# Reading a minibinder interface with an ASCH domain protein

The target is an ASCH domain-containing protein from Alphaproteobacteria.

Target sequence: MSLNHKTILISIHSVYSDLIFNKKKTVELRRKFDPALTGSRLMIYSTLPTGAIIGHARIRAVHALPIREIWEKFSEIALINESDFWEYYSGLEQGFAIEIIDPLRFHVPITLNEMRSKYKINPPQSYMFLRGINSELLQYEQR

Starting binder, 76 residues: DEFDKFFDMTLDEFLLSLAGQFKSLEEFFRWFEANRDNPRFRAVLRKKARQVSGFSLKPIIATMEAFMEYYFRTNQ

Backbone model:
């Protein structure tokens, strides 16, 4: 039982979601994020062409830092090339580095069609909270 | 203008909507070559890259091209 447990559905580019579940990438970078979400469970939607929720993980920590510090501390484990990094954060003084732990890939992904037809949900632009109305999805586990 | 509708879409909505405008992969690439340097289209691509982390224009273009190849292979 977790009284403070939150579950977030997050959209991640297909190439980066593969790196997360292969345990090569342990940090996700964002322009906007909420540090209060530390400890939350993540269900990860891998964008097209994958187009599915492919597994879950947890947030170990959310770091709100100056962009240069994010590069210095996290670039190697975020697995983003340098030109993409500076372009991604262009115009910002501060960004967010999200440490991800315990990645577990589902045996059977939840496809975009199944998300819409069975669970009545669409992938978010960035992330969204999953609430009690999403109870069947919240209880989904790999077998 | 024809690009305005794309700005508020998610990446996946944008890709599906864009693919639906063409009858073939060849038609998409012809359209893309005509539009790749259009500043409004580039602004759309940059916005999609910023929504989902970690992509500049080059990787987002590669993602779009890969999706179009997949889309027309599976929908023919």
């Amino acid at each position: 039982m977790s009284l403070n447990h939150k579950t977030i559905l997050i959209s991640i580019h297909s190439v980066y979601s593969d790196l997360i579940f292969n345990k090569k990438k342990t940090v996700e970078l964002r322009r906007k994020f909420d540090p209060a979400l530390t400890g939350s469970r993540l269900m990860i939607y891998s964008t097209l062409p994958t187009g599915a929720i492919i597994g879950h993980a947890r947030i170990r920590a959310v770091h709100a830092l100056p962009i240069r510090e994010i590069w210095e501390k996290f670039s190697e484990i975020a697995l983003i090339n340098e030109s993409d990094f500076w372009e991604y954060y262009s115009g910002l003084e501060q960004g967010f580095a999200i440490e991800i732990i315990d990645p577990l890939r589902f045996h059977v992904p939840i496809t975009l069609n199944e998300m819409r037809s069975k669970y009545k949900i669409n992938p978010p632009q960035s992330y969204m909270f999953l609430r009690g109305i999403n109870s069947e999805l919240l209880q989904y586990e790999q077998r | 203008d024809e690009f305005d509708k794309f700005f508020d879409m998610t990446l996946d909505e944008f890709l599906l909507s864009l693919a639906g405008q063409f009858k073939s992969l060849e038609e998409f690439f012809r359209w893309f070559e005509a539009n790749r340097d259009n500043p409004r289209f580039r602004a759309v691509l940059r916005k999609k890259a910023r929504q989902v982390s970690g992509f500049s224009l080059k990787p987002i273009i590669a993602t779009m091209e890969a999706f179009m190849e997949y889309y027309f292979r599976t929908n023919q």

The binder sits on the target with three helices and adjoining loops. On its first helix, Leu11, Asp12, Leu15 and Leu16 gather around target Thr47 and Leu48, with Asp12 hydrogen-bonding to target Tyr45 and the Leu48 backbone. Binder Asp8, Thr10 and Gln51 meet target Gln125. The binder loop from Val52 to Ser56 runs past target His13, Tyr16, Arg30 and Tyr88, while Phe67, on the fourth helix, rests on target Leu48 and Pro49.

All structures and binding outcomes here are computer predictions, not measurements. Each step makes one or two swaps in the binder and is compared with the parent, the best design up to that point.

## Step 1: Thr10Leu

Thr10Leu is predicted to weaken binding, and the starting design remains the parent. Binder Thr10 lies in a loop against target Gln125. Leucine is bulkier and lacks a hydroxyl, which may suit this polar neighbor poorly, but the variant has no reliable placement in which to check.

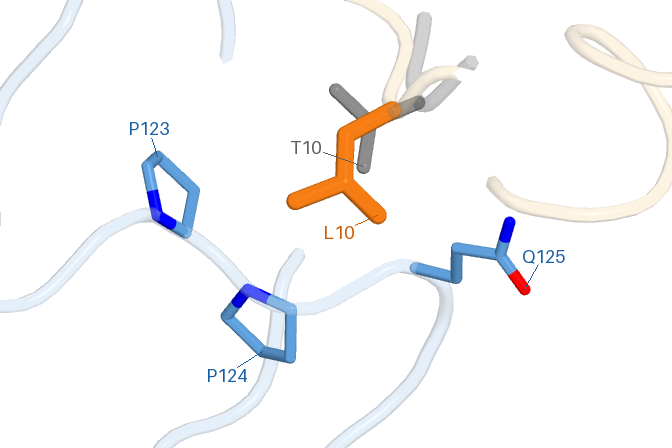
Thr10Leu near target Pro123, Pro124 and Gln125, with the old side chain in gray, the new one in orange and target residues in blue. Each close-up shows one of several predicted models, with close polar atoms joined by dashes; the text goes by what most predictions agree on, which may be fewer bonds.

## Step 2: Ser53Gly and Thr63Ser

Together, Ser53Gly and Thr63Ser are computed to be strongly favorable, and both are carried forward. Binder Ser53 hydrogen-bonds to the target Leu29 backbone and packs against Arg30 and Tyr88; glycine only grazes them. Nearby, however, the backbones of binder Gln51 and Val52 gain hydrogen bonds to target Arg30 and His13, respectively, as though a smaller residue lets the loop settle. On the fourth helix, Thr63 merely brushes target Leu48, whereas Ser63 hydrogen-bonds to target His13. Either swap could supply the gain.

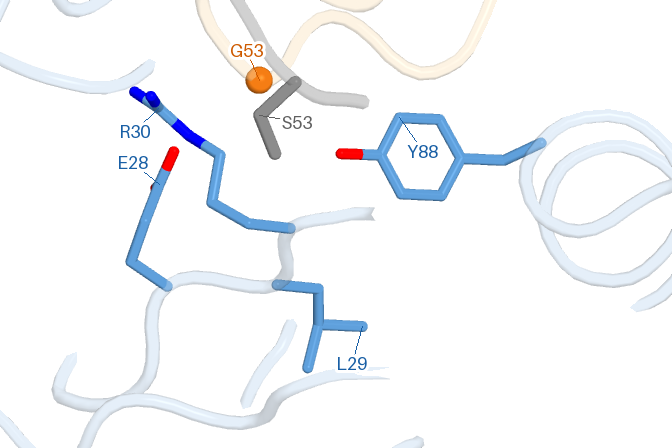
Ser53Gly beside target Glu28, Leu29, Arg30 and Tyr88.

## Step 3: Gly53Met and Pro59Ile

Combining Gly53Met with Pro59Ile is predicted to weaken binding sharply, so the parent stays. Binder Gly53 and Pro59, the latter on the fourth helix, both touch the target lightly, and the variant cannot be placed with confidence. Methionine may crowd the loop, though losing the proline could also matter.

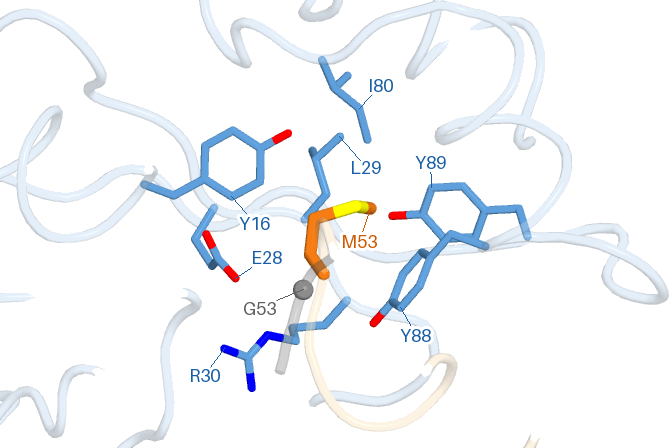
Gly53Met among target Tyr16, Leu29, Arg30, Ile80 and Tyr88.

## Step 4: Asp8Tyr and Gly53Lys

Asp8Tyr with Gly53Lys is computed to be highly unfavorable and is dropped. In the parent, the backbone of binder Asp8 hydrogen-bonds to target Gln125; the variant has no dependable bound arrangement. A long side chain at 53 is again a suspect, but the tyrosine's share is unknown.

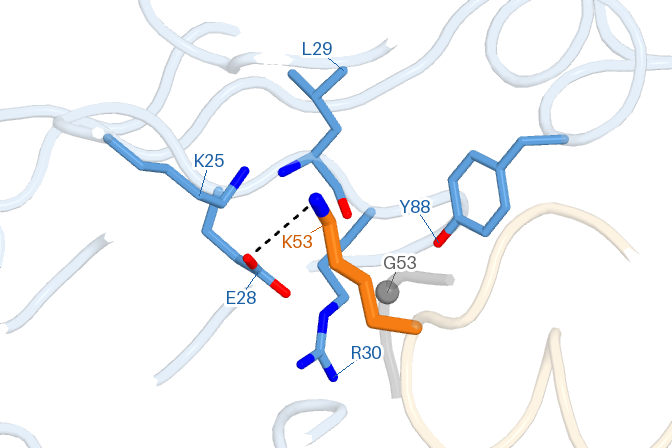
Gly53Lys near target Lys25, Glu28, Leu29, Arg30 and Tyr88.

## Step 5: Tyr70Lys

Tyr70Lys is predicted to strengthen binding, giving a new parent. Tyr70, on the binder's fourth helix, has no lasting contact with the target. Lysine hydrogen-bonds to the backbone of target Pro49, as suits a flexible chain tipped with a donor. The benefit could come from that bond or from removing the aromatic ring.

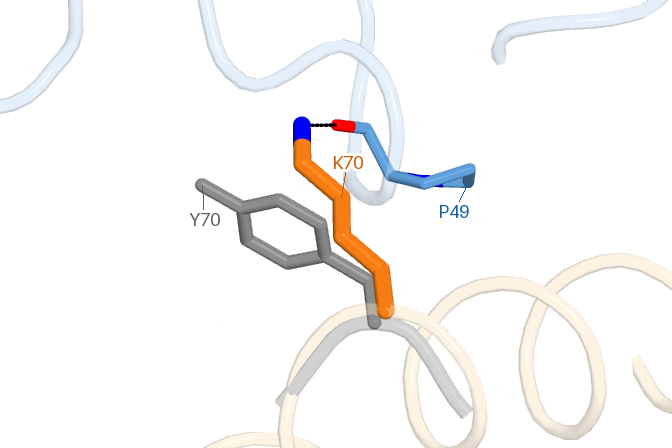
Tyr70Lys beside target Pro49.

## Step 6: Asp12Ala and Gln51Asp

A large weakening of binding is predicted for Asp12Ala plus Gln51Asp, and neither is kept. Alanine at binder position 12 still touches target Leu48 but cannot reproduce the hydrogen bonds to Tyr45 and the Leu48 backbone. Binder Leu16 and Lys70 also lose their hold on that target loop. Asp51, on the third helix, preserves the glutamine's contacts, so position 12 is the likelier cause.

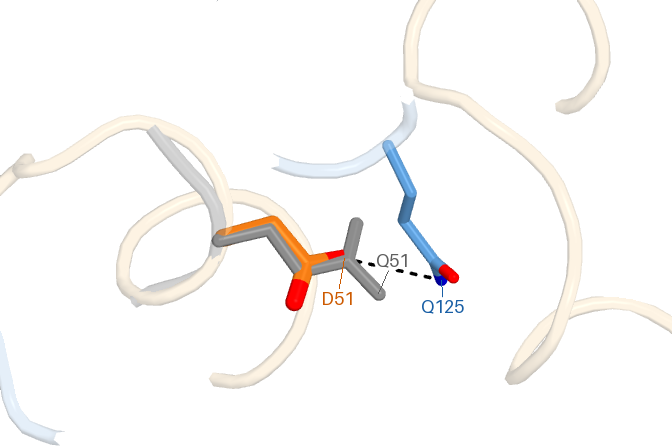
Gln51Asp beside target Gln125.

## Step 7: Phe55Pro and Ile60Met

The pair Phe55Pro and Ile60Met is computed to be favorable and joins the parent. Proline in the binder loop keeps the phenylalanine's packing against target Tyr16, Ile80 and Tyr88, giving up Leu29. Met60, on the fourth helix, lies against target His13 as isoleucine does, and binder Ser56 regains a hydrogen bond to target Asp84. Proline may steady the loop, but the swaps' contributions cannot be separated.

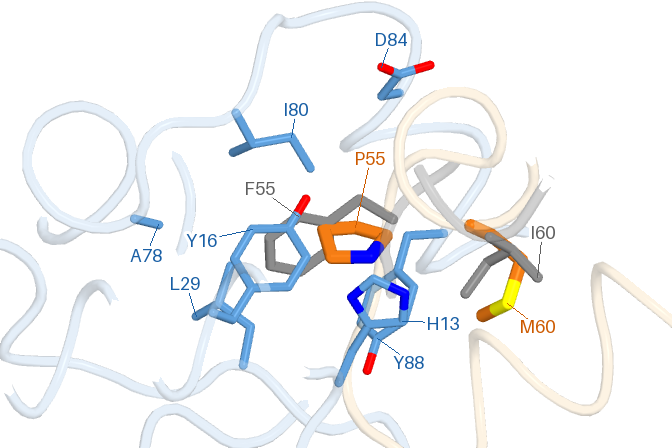
Phe55Pro and Ile60Met with target His13, Tyr16, Leu29, Ile80, Asp84 and Tyr88.

## Step 8: Thr10Leu and Ala49Glu

Thr10Leu, now with Ala49Glu, is predicted to weaken binding greatly, leaving the parent unchanged. Binder Leu10 still rests on target Gln125, and Glu49 on the third helix packs against target Tyr88, which alanine hardly reaches. Yet binder Asp8, Leu16 and Arg50 lose contacts with target Gln125, Leu48 and Tyr88, respectively. Leucine's result alone in step 1 suggests it bears some responsibility.

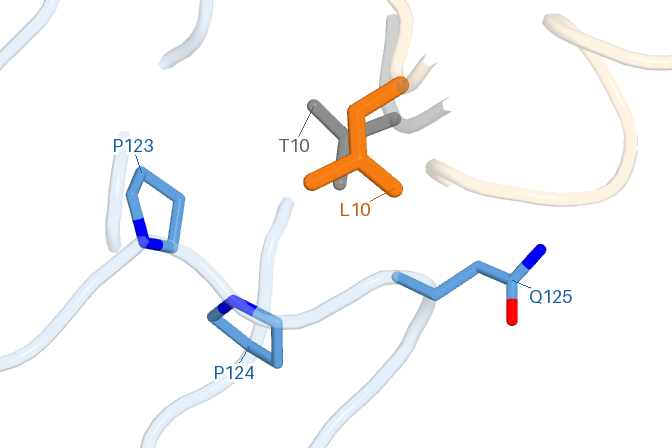
Thr10Leu next to target Pro123, Pro124 and Gln125.

## Step 9: Thr10Arg and Pro55Asn

Thr10Arg and Pro55Asn are jointly computed to be very unfavorable and are set aside. Binder Arg10 reaches farther than threonine, hydrogen-bonding to the target Pro123 backbone. Asn55 bonds to target His13 but abandons proline's packing on Tyr16, Ile80 and Tyr88, and binder Gln51 loses its backbone bond to target Arg30. The new polar contacts apparently fail to repay the disturbance to the loop.

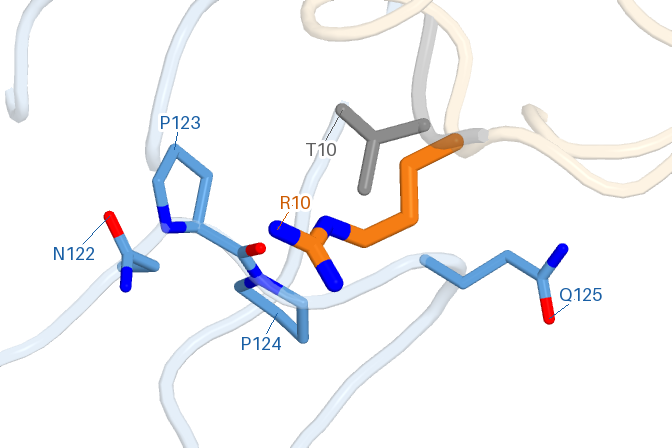
Thr10Arg alongside target Asn122, Pro123, Pro124 and Gln125.

## Step 10: Gly53Glu and Met60Leu

Gly53Glu with Met60Leu is predicted to weaken binding severely, and the parent is retained. Unlike glycine, binder Glu53 packs closely and forms a salt bridge with target Lys25, but it also approaches the like charge of target Glu28. Binder Gln51 loses its backbone bonds to target Arg30 and Ser126, and Leu60 scarcely meets target His13. Filling the space at 53 may displace its neighbors, though the poorer packing at 60 could contribute.

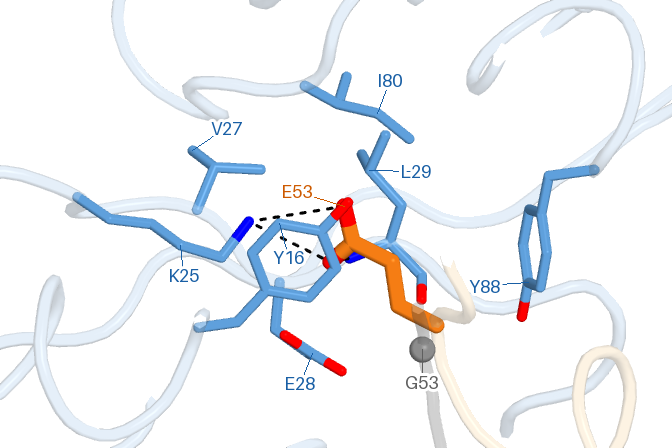
Gly53Glu among target Tyr16, Lys25, Glu28, Leu29 and Ile80.

## Step 11: Leu11Gly and Asp12Ile

Leu11Gly plus Asp12Ile is computed to be strongly unfavorable, so both are discarded. No trustworthy complex emerges. Glycine removes the binder side chain that covers target Thr47 and tends to loosen helices, while isoleucine cannot make aspartate's side-chain hydrogen bonds. Either could undermine the first helix's grip.

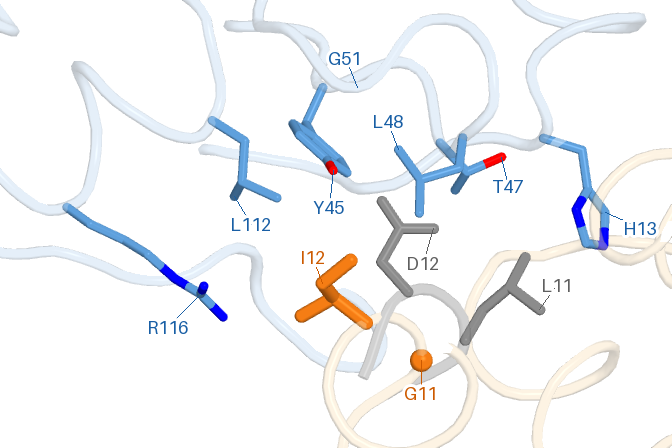
Asp12Ile and Leu11Gly near target Tyr45, Thr47, Leu48 and Arg116.

## Step 12: Asp12Asn and Met60Val

For Asp12Asn with Met60Val, binding is predicted to weaken greatly, and the parent stands. The variant's position on the target is uncertain. Asparagine is close to aspartate in size, so binder position 12 may need the carboxylate itself. Alternatively, valine may be too short to replace methionine against target His13.

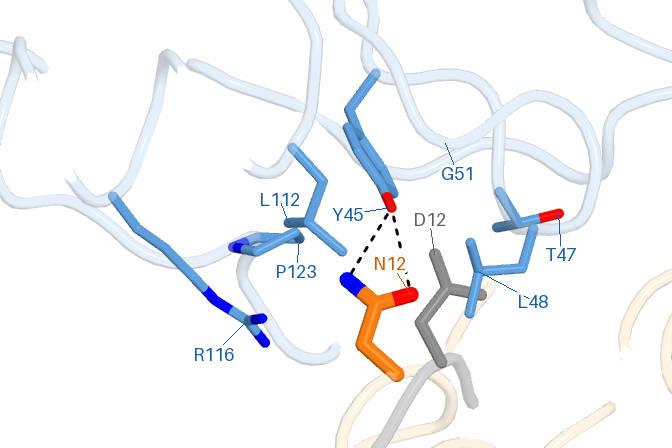
Asp12Asn near target Tyr45, Thr47, Leu48 and Arg116.

## Step 13: Val52Leu and Pro59Asp

Val52Leu and Pro59Asp together are predicted to strengthen binding and are adopted. Binder Leu52 keeps valine's packing on target Ser11 and Thr47 but loses contact with Ile12, His13 and Arg30, backbone hydrogen bonds included. Asp59 lies on target Val15, as the parent's proline does. Binder Gly54 gains a backbone bond to target Tyr16, and Pro55 now meets target His13. The loop seems to reseat, but these mixed changes do not clearly explain the gain.

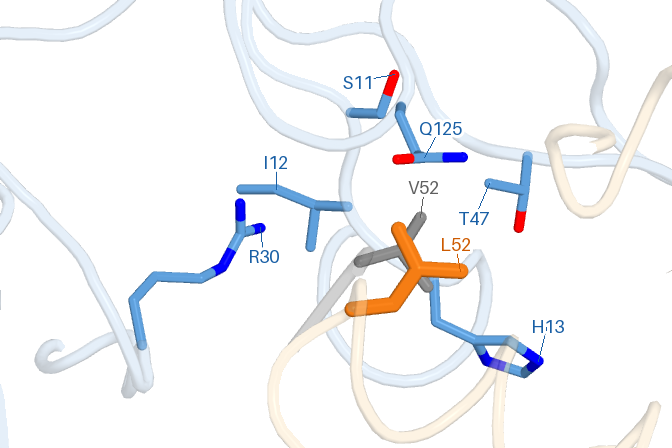
Val52Leu among target Ser11, Ile12, His13, Arg30 and Thr47.

## Step 14: Leu52Ala and Asp59Gln

Leu52Ala with Asp59Gln is computed to be highly unfavorable and goes no further. Binder Ala52 restores the backbone bond to target His13 but leaves Ser11 and Thr47, while Gln59 only skims target Val15. Nonpolar bulk at 52 may be worth more than that bond, although the change at 59 clouds the comparison.

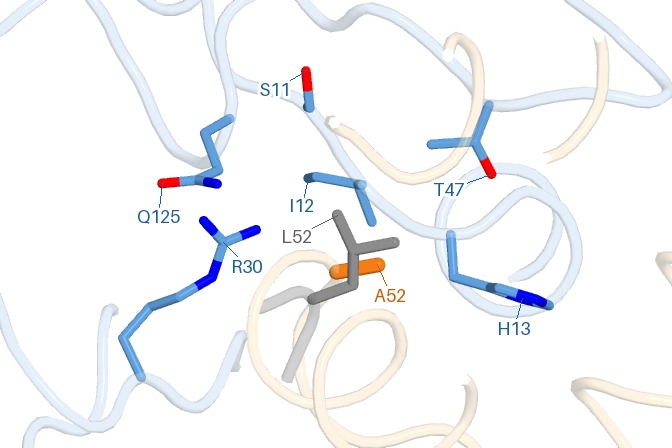
Leu52Ala near target Ser11, His13 and Thr47.

## Step 15: Gln51Asp and Lys70Ile

Gln51Asp plus Lys70Ile is computed to be roughly neutral, and the parent stays. Binder Asp51 adds a hydrogen bond to target Gln125, while Ile70 forfeits lysine's bond to the target Pro49 backbone. The effects may cancel, or both may be small. Tolerance of Asp51 here adds to the suspicion that Asp12Ala drives the loss in step 6.

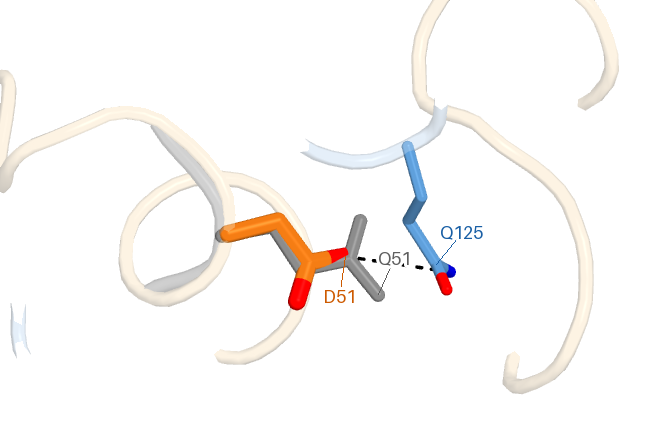
Gln51Asp next to target Gln125.

## Step 16: Asp8Leu

Asp8Leu is predicted to leave binding about the same and is not taken up. In this parent, binder Asp8 only brushes target Gln125, and leucine does likewise. With so little contact, side-chain chemistry here seems to matter little.

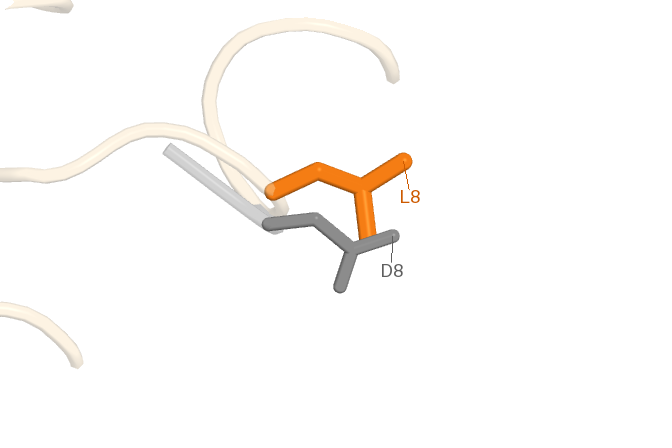
Asp8Leu, with no target residue close enough to be drawn.

## Step 17: Pro55Glu and Ala66Glu

Pro55Glu and Ala66Glu are together predicted to weaken binding by a wide margin, so neither is retained. Binder Glu55 packs on target His13 and Tyr16 as proline does, and Glu66, on the fourth helix, meets target Pro49 more closely than alanine. Other contacts are gained too, leaving the outcome unexplained. Lost loop rigidity or charge placed against nonpolar surfaces may be responsible.

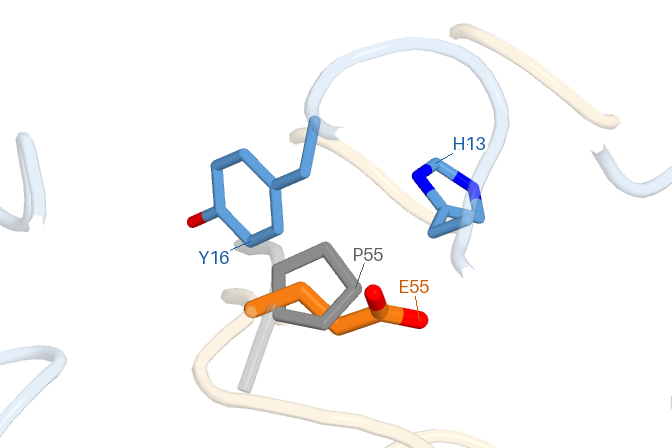
Pro55Glu beside target His13 and Tyr16.

## The resulting design

The best design is the parent from step 13, carrying Val52Leu, Ser53Gly, Phe55Pro, Pro59Asp, Ile60Met, Thr63Ser and Tyr70Lys. It is predicted to bind far more strongly than the start, with a confidently modelled interface.

Final sequence: DEFDKFFDMTLDEFLLSLAGQFKSLEEFFRWFEANRDNPRFRAVLRKKARQLGGPSLKDMIASMEAFMEKYFRTNQ

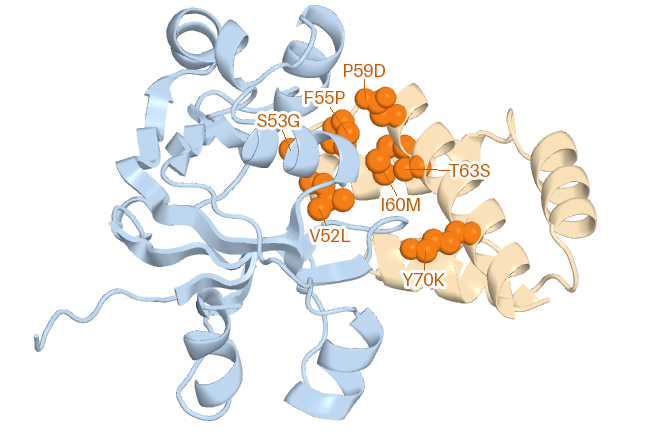
The whole final complex, with the target in pale blue, the binder in pale orange and side chains that differ from the start as orange spheres.

## What this target wants

The predictions favor a nonpolar patch, binder Leu11, Leu15, Leu16 and Phe67, over target Thr47, Leu48 and Pro49. Within it, they favor aspartate at binder position 12, bonding to target Tyr45 and the Leu48 backbone. Beside target Gln125, the binder's compact Thr10 is preferred, while position 8 accepts leucine and position 51 appears to accept aspartate.

In the binder's central loop, the favored pattern is leucine at 52 against target Ser11 and Thr47, glycine at 53, the Gly54 backbone bonded to target Tyr16, and proline at 55 against target His13 and Tyr16. On the fourth helix, the favored design has Asp59 on target Val15, methionine at 60, a small hydroxyl at 63 for target His13, and lysine in place of tyrosine at 70.

The predictions argue against replacing binder Asp12, enlarging positions 10 or 53, trimming 52 to alanine, or putting asparagine or glutamate at 55. Most of these cautions rest on paired swaps, so they remain inferences. Added contacts alone are a poor guide: the models appear to favor side chains that leave the first helix and the central loop well seated.